Scientist: A loop aspartate with a phenylalanine beside it stands out at the site on this DUF4258 domain-containing protein.

The target sequence is: MDIKQLQRLYNISDSNIKWAKHCFERMQERDISINDVESCLQTGEIIEDYPDDFPHPSCLIFGYTKKNKILHIVVGSNGDTIFFITAYYPNTDKFEMDLKTRKGR

The starting nanobody is: EVQLVESGGGLVQPGGSLRLSCAASGFLFLLYDISWVRQAPGKGLEWIGRISLIGDTDYNPSLKSLVTISRDNSKNTLYLQMNSLRAEDTATYYCARSAPYSDYPFDIWGQGTTVTVSS

This is the structural model for those sequences.
């Protein structure tokens, strides 16, 4: 998955964007706004790519909120539509201090 | 093939403890929230709790003191630890993935493992 392609799909129109109810529930629990997720996508980079995920390929994006907090978002795509699956503030339990490199398998 | 497979059920005495496992395959387990749900004989489904992809847990308040959910992403496995078991905890226990692309709560279910609490 290509970050510039995802950013372009997001910017074309609302018809290319789907939010899972599950994603909104997690965002509410974690105090993450739609604007935070948008900022993460627009400033972000793909740090893990999952071409074999089910039912669609997905990826993990590292980016920044408008208040300069590091955010992770999980995004799926079928090539025409972006699906926001979940969002969270990363910690060093599963990631190295850079919050981009997953700790050993 | 996309699967969730529960194991670890069996007969246990009241007051005992049991750990159930749920093995995942065919999807990227580490990306998703997974729940435990149970169904006692003749009853409806009861949600036990959920663990998020980052390890945060949320429990049914009526069960919170009795259960702990954990995950091991390196083994693609979810666990349910149950303590101080009582006869009313007799049920079939399922794991289920939160549906990532629809408004339904779950899209992948296991076949279940049966726990019987009896003297």
């Amino acid at each position: 998955m290509d970050i510039k392609q995802l950013q372009r799909l997001y910017n074309i129109s609302d018809s290319n964007i789907k939010w899972a109810k599950h994603c909104f529930e997690r965002m509410q629990e974690r105090d993450i706004s739609i604007n935070d997720v948008e900022s993460c996508l627009q400033t972000g980079e793909i740090i893990e790519d999952y071409p074999d995920d089910f039912p669609h390929p997905s990826c993990l994006i590292f980016g920044y909120t408008k208040k300069n907090k590091i955010l992770h978002i999980v995004v799926g795509s079928n090539g025409d539509t972006i699906f926001f699956i979940t969002a969270y503030y990363p910690n060093t339990d599963k990631f190295e201090m850079d919050l981009k490199t997953r700790k050993g398998r | 093939e996309v699967q969730l497979v529960e194991s670890g059920g069996g007969l246990v005495q009241p007051g005992g403890s049991l750990r159930l496992s749920c093995a995942a395959s065919g999807f990227l387990f580490l990306l998703y929230d997974i729940s435990w749900v149970r169904q006692a004989p003749g009853k409806g489904l009861e949600w036990i709790g959920r663990i998020s992809l980052i390890g945060d847990t949320d429990y049914n308040p009526s069960l919170k003191s009795l259960v702990t959910i954990s995950r091991d992403n390196s083994k693609n496995t979810l666990y349910l630890q149950m303590n101080s078991l009582r006869a009313e905890d007799t049920a079939t226990y399922y794991c289920a993935r939160s549906a990532p692309y629809s408004d339904y709560p779950f899209d992948i279910w296991g076949q279940g493992t049966t726990v019987t609490v009896s003297s």

How do they meet?

Colleague: Numbering sequentially along each chain, without an antibody scheme, that aspartate is target Asp53, and the binder's CDR1 lies against it. CDR2 reaches target Tyr88, while CDR3 covers target Ile85. Every structure and outcome here is computed, and none is measured.

Scientist: If L53Q is made, would you call the result a stronger or weaker binder?

Colleague: Weaker, by prediction. Binder Leu53 in CDR2 rests against target Thr86 and Tyr88. Polar glutamine may suit that strand surface less well, but the variant has no reliable pose to inspect. The starting design remains the parent sequence, our best so far.

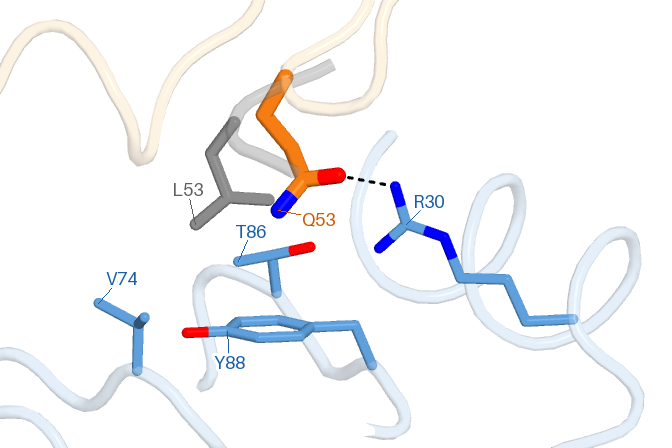
L53Q, with the old side chain gray, the new one orange, and target Arg30, Val74, Thr86 and Tyr88 blue. Throughout, dashed lines are the polar contacts of just the one model drawn; some don't hold up in repeat predictions, and the text doesn't count them.

Scientist: Is the L28T variant predicted to be the better binder?

Colleague: Yes, far better. Binder Leu28 in CDR1 lies against target Tyr50 and Asp53, with a backbone hydrogen bond to the aspartate. Threonine preserves all that and adds a side-chain hydrogen bond to target Asp53, so its hydroxyl probably explains the gain. This becomes the parent sequence.

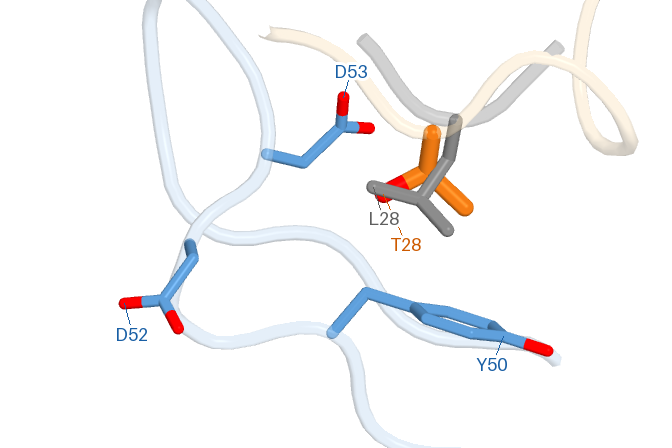
L28T beside target Tyr50, Asp52 and Asp53.

Scientist: Would Y101L bind less well than the parent sequence?

Colleague: Yes, far less well in the prediction. Binder Tyr101 in CDR3 nestles among target Pro55, His56, Gly76, Phe83 and Ile85. The leucine variant cannot be placed with confidence, perhaps because a smaller, branched side chain cannot span that patch. Tyrosine stays.

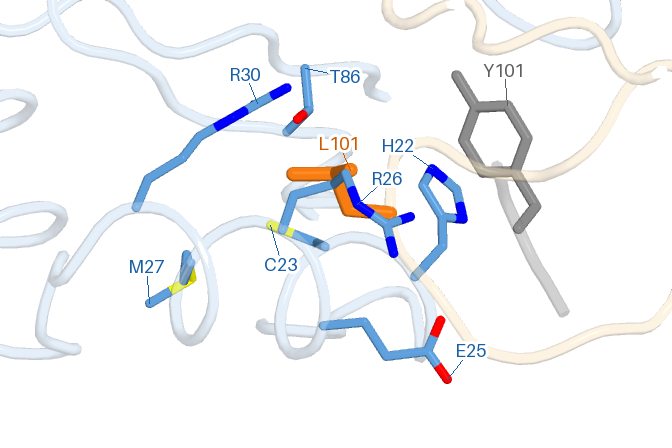
Y101L, laid onto the earlier design's pose, with target residues including His22, Arg26, Arg30 and Thr86.

Scientist: What would you expect from Y32W and A99N together?

Colleague: Expect much weaker binding, so neither is kept. At binder position 32, tryptophan retains tyrosine's hydrogen bond to target Asp53 and its packing there and on target Ile85. Binder Ala99 has a backbone hydrogen bond to target His22, which asparagine only grazes, and binder Tyr101 loses contact with target Gly76. Added bulk may displace CDR3, but either swap could be responsible.

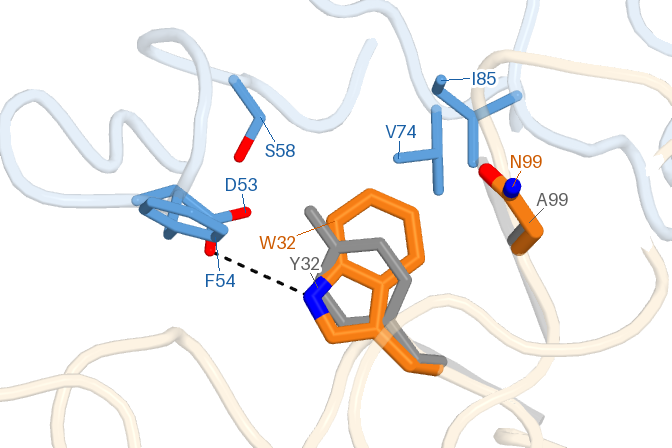
The Y32W and A99N step, with target Asp53, Phe54, Ser58, Val74 and Ile85.

Scientist: Would you call I54F a stronger or weaker binder?

Colleague: Far weaker, as modelled. Binder Ile54 in CDR2 leans on target Tyr88. Phenylalanine keeps that contact and reaches target Arg30, but binder Thr28 loses its side-chain hydrogen bond to target Asp53. The larger ring may shift the whole nanobody, so isoleucine stays.

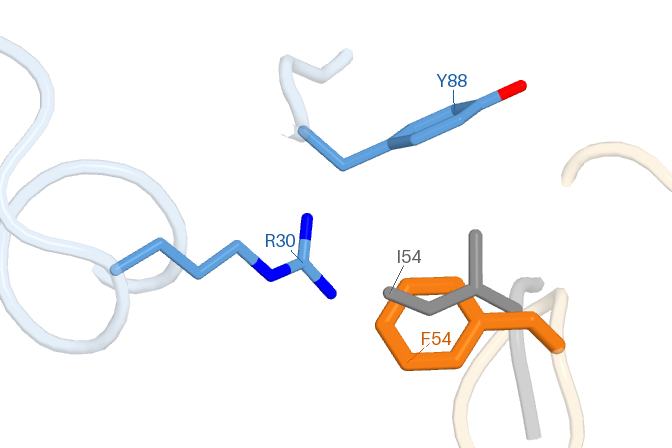
I54F beside target Arg30 and Tyr88.

Scientist: Is S98D predicted to improve on the parent sequence?

Colleague: Yes, and it carries forward. At binder position 98 in CDR3, serine and aspartate both just brush target His22, while binder Arg50 loses its salt bridge to target Glu29. These contacts don't explain the gain.

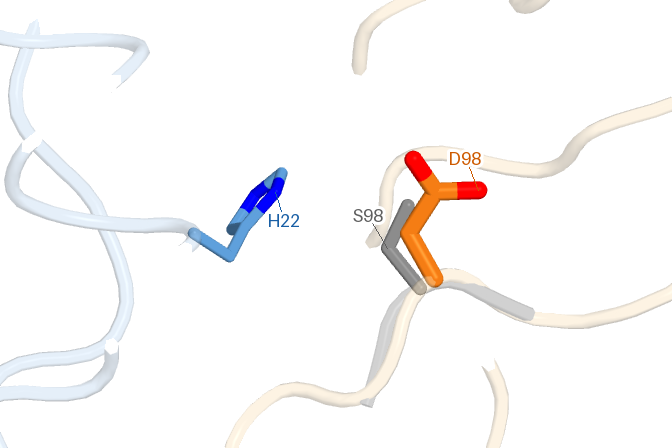
S98D beside target His22.

Scientist: Would S52E with P100M bind less well?

Colleague: Yes, the predicted drop is large. Binder Ser52 in CDR2 hardly meets target Arg30, whereas glutamate forms salt bridges with target Arg26 and Arg30 but approaches the target's negative Glu29. Methionine keeps binder Pro100's contact with target Ile85 and adds target His22. Meanwhile, binder Tyr32 stops packing against target Ile85, and binder Asp103 against target Lys21. Charge repulsion or losing proline's rigidity could be the cause, and both swaps are dropped.

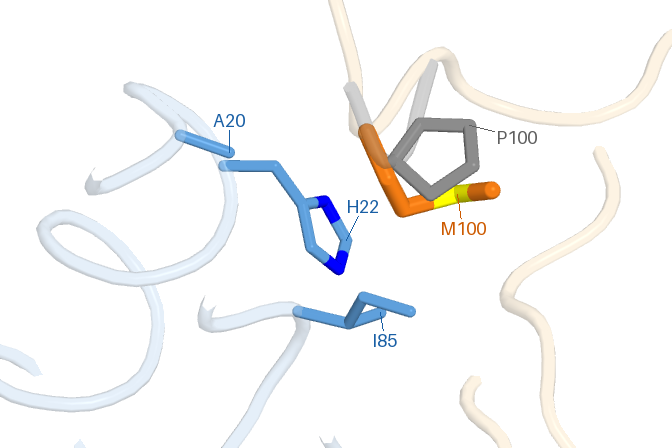
P100M beside target Ala20, His22 and Ile85.

Scientist: What would you expect if S102T and Y104E are applied?

Colleague: Expect stronger binding, probably, and both join the parent sequence. Binder position 102 skims target Ala20 and Lys21 before and after, and binder position 104 has no lasting target contact with either residue. The contacts offer no explanation, and neither CDR3 swap can take sole credit.

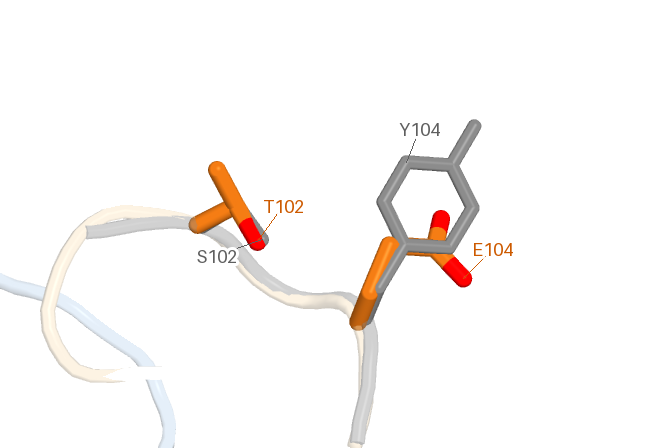
S102T and Y104E, with no target residue close enough to draw.

Scientist: With Y32F and R50N, is the binder stronger or weaker?

Colleague: Predicted weaker, so neither stays. Phenylalanine keeps binder Tyr32's packing but lacks the hydroxyl for its hydrogen bond to target Asp53, and binder Thr28 stops packing against that aspartate. Binder Arg50, near the like-charged target Arg26, again has its salt bridge to target Glu29 in the parent sequence. Asparagine makes no steady contact there. Either lost polar interaction could matter.

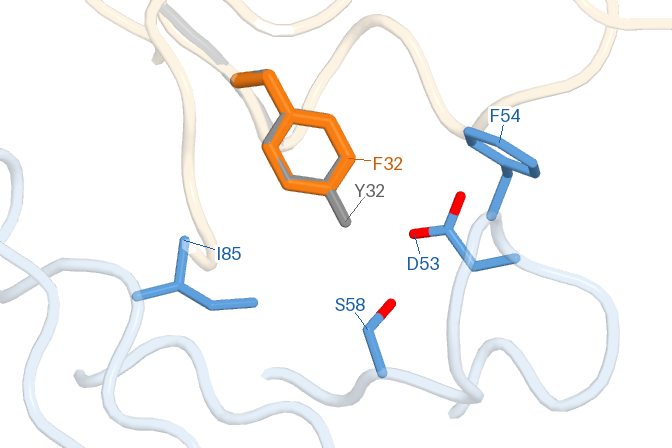
Y32F beside target Asp53, Phe54, Ser58 and Ile85.

Scientist: Is F27K predicted to be the better binder?

Colleague: No, far worse. Binder Phe27 in CDR1 only grazes target Asp53 and Phe54. Lysine reaches target Tyr50, binder Asp33 gains a salt bridge to target Arg26, and binder Asp58 no longer sits close to target Glu29. However, binder Val2 leaves target Phe54, and binder Thr28 loses its backbone hydrogen bond to target Asp53. The phenylalanine, which stays, may support CDR1's shape.

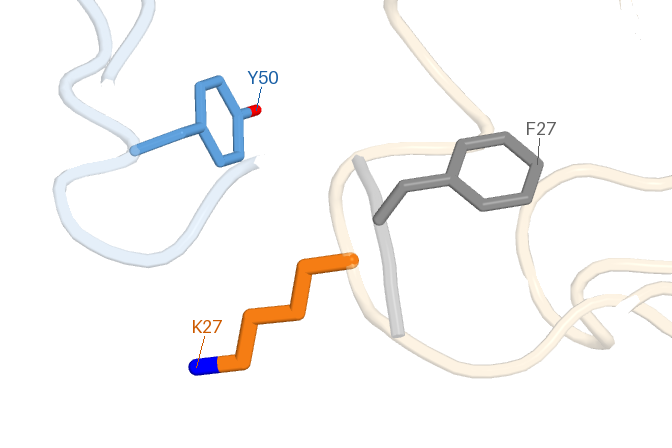
F27K beside target Tyr50, with the old binder laid onto the new pose.

Scientist: Would L31G bind less well than the parent sequence?

Colleague: Yes, much less well, as computed. Binder Leu31 in CDR1 covers target Tyr50 and Val74, and the glycine variant has no dependable pose. Removing the side chain probably costs hydrophobic packing and loosens the loop. Leucine stays.

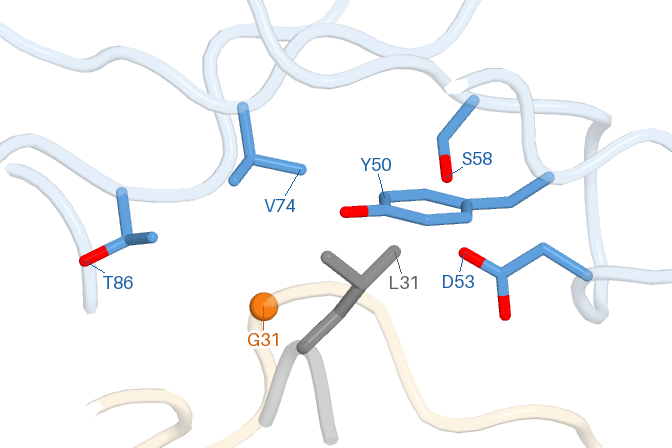
L31G with target Tyr50, Asp53, Ser58, Val74 and Thr86.

Scientist: What would you expect from L30I?

Colleague: Expect roughly unchanged binding. At binder position 30, these similarly sized side chains both rest against target Arg102. Binder Asp33 gains a hydrogen bond to target His22 without evident benefit, and the parent sequence keeps leucine.

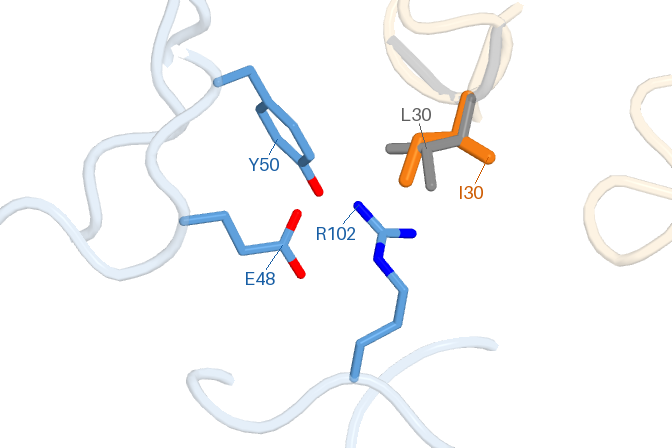
L30I beside target Glu48, Tyr50 and Arg102.

Scientist: If F27V and D103Y are made, is the result stronger or weaker?

Colleague: Much weaker, by prediction. Binder Val27 settles against target Tyr50 and Asp53, but binder Thr28 loses its packing on the former and its backbone hydrogen bond to the latter. Binder Val2 again leaves target Phe54. Binder Asp103 lies against target Lys21 and hydrogen-bonds to its backbone, while tyrosine finds no steady partner. New contacts from binder Leu30, Asp33 and Ile54 to target Tyr50, Arg26 and Arg30, respectively, apparently don't compensate. The losses echo F27K, though this step can't separate the swaps, and both are dropped.

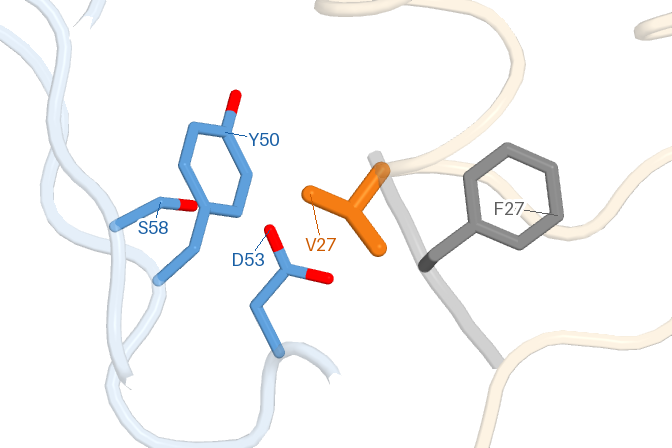
F27V with target Tyr50, Asp53 and Ser58, the old binder laid onto the new pose.

Scientist: Is D33Y with T102G predicted to bind better?

Colleague: No, far worse. In the parent sequence, binder Asp33 sits against target His22, and binder Thr102 brushes target Ala20 and Lys21. The variant has no trustworthy pose, so crowding by tyrosine and extra flexibility from glycine are only guesses. Neither is kept.

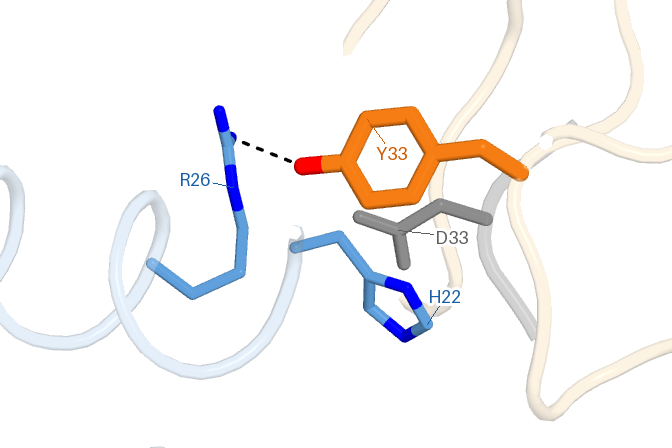
D33Y beside target His22 and Arg26.

Scientist: Would L30F with T102V bind less well?

Colleague: Yes, that is the prediction. Binder Phe30 keeps leucine's contact with target Arg102 and adds target Tyr50, while binder Asp33 gains a salt bridge to target Arg26. Binder Val102 still skims target Ala20 but no longer target Lys21, against which binder Asp103 also stops packing. That loosening may outweigh the gains, though neither swap is isolated. The parent sequence stands.

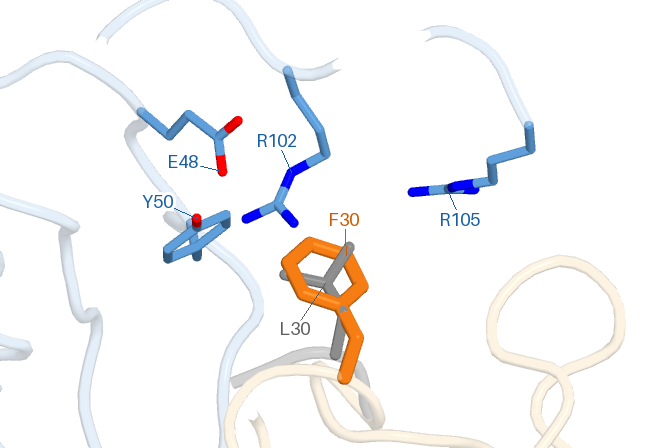
L30F with target Glu48, Tyr50, Arg102 and Arg105.

Scientist: What would you expect from T28R and Y101F?

Colleague: Expect far weaker binding. Arginine replaces binder Thr28, which hydrogen-bonds to target Asp53, with a much longer side chain. Phenylalanine removes the hydroxyl from binder Tyr101, whose ring lies on the patch around target Phe83. With no reliable pose, the cause could be either or both, and neither is kept.

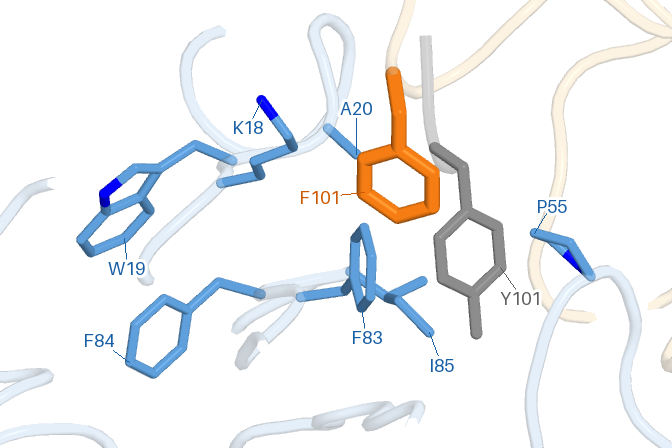
Y101F with target residues including Trp19, Pro55, Phe83 and Ile85.

Scientist: Which design is best overall?

Colleague: The one carrying L28T, S98D, S102T and Y104E. It is predicted to bind far better than the start, with a confidently modelled interface.

Its sequence is: EVQLVESGGGLVQPGGSLRLSCAASGFTFLLYDISWVRQAPGKGLEWIGRISLIGDTDYNPSLKSLVTISRDNSKNTLYLQMNSLRAEDTATYYCARDAPYTDEPFDIWGQGTTVTVSS

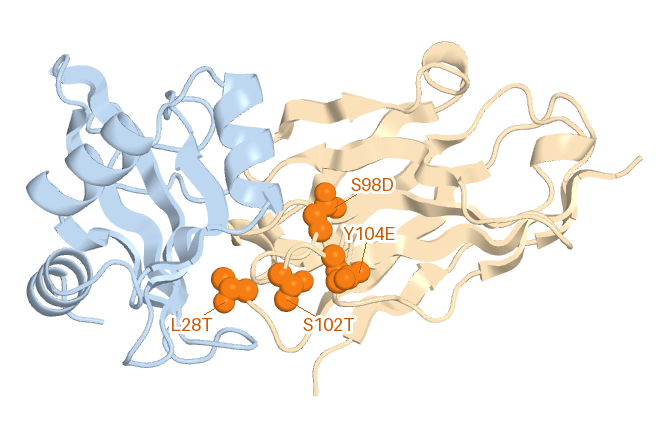
The whole final complex, with the target pale blue, the binder pale orange, and side chains that differ from the start as orange spheres.

Scientist: So what does this target want from a binder?

Colleague: The predictions favor hydrogen-bond donors around target Asp53, most clearly a small threonine at binder position 28, alongside binder Tyr32. Along the target's strands they favor aliphatic side chains: binder Leu31 on target Tyr50 and Val74, and binder Leu53 and Ile54 on target Tyr88. The patch around target Phe83 and Ile85 suits the broad ring of binder Tyr101.

They also favor keeping binder Phe27 and Asp98, and the binder's Thr102 and Glu104 as a pair, despite little direct contact. They disfavor trading binder Leu31 for glycine, Leu53 for polar glutamine, or Ile54 for a bulky ring. Added contacts are no guide by themselves: variants that gain them while losing a hydrogen bond to target Asp53 are predicted to bind far worse.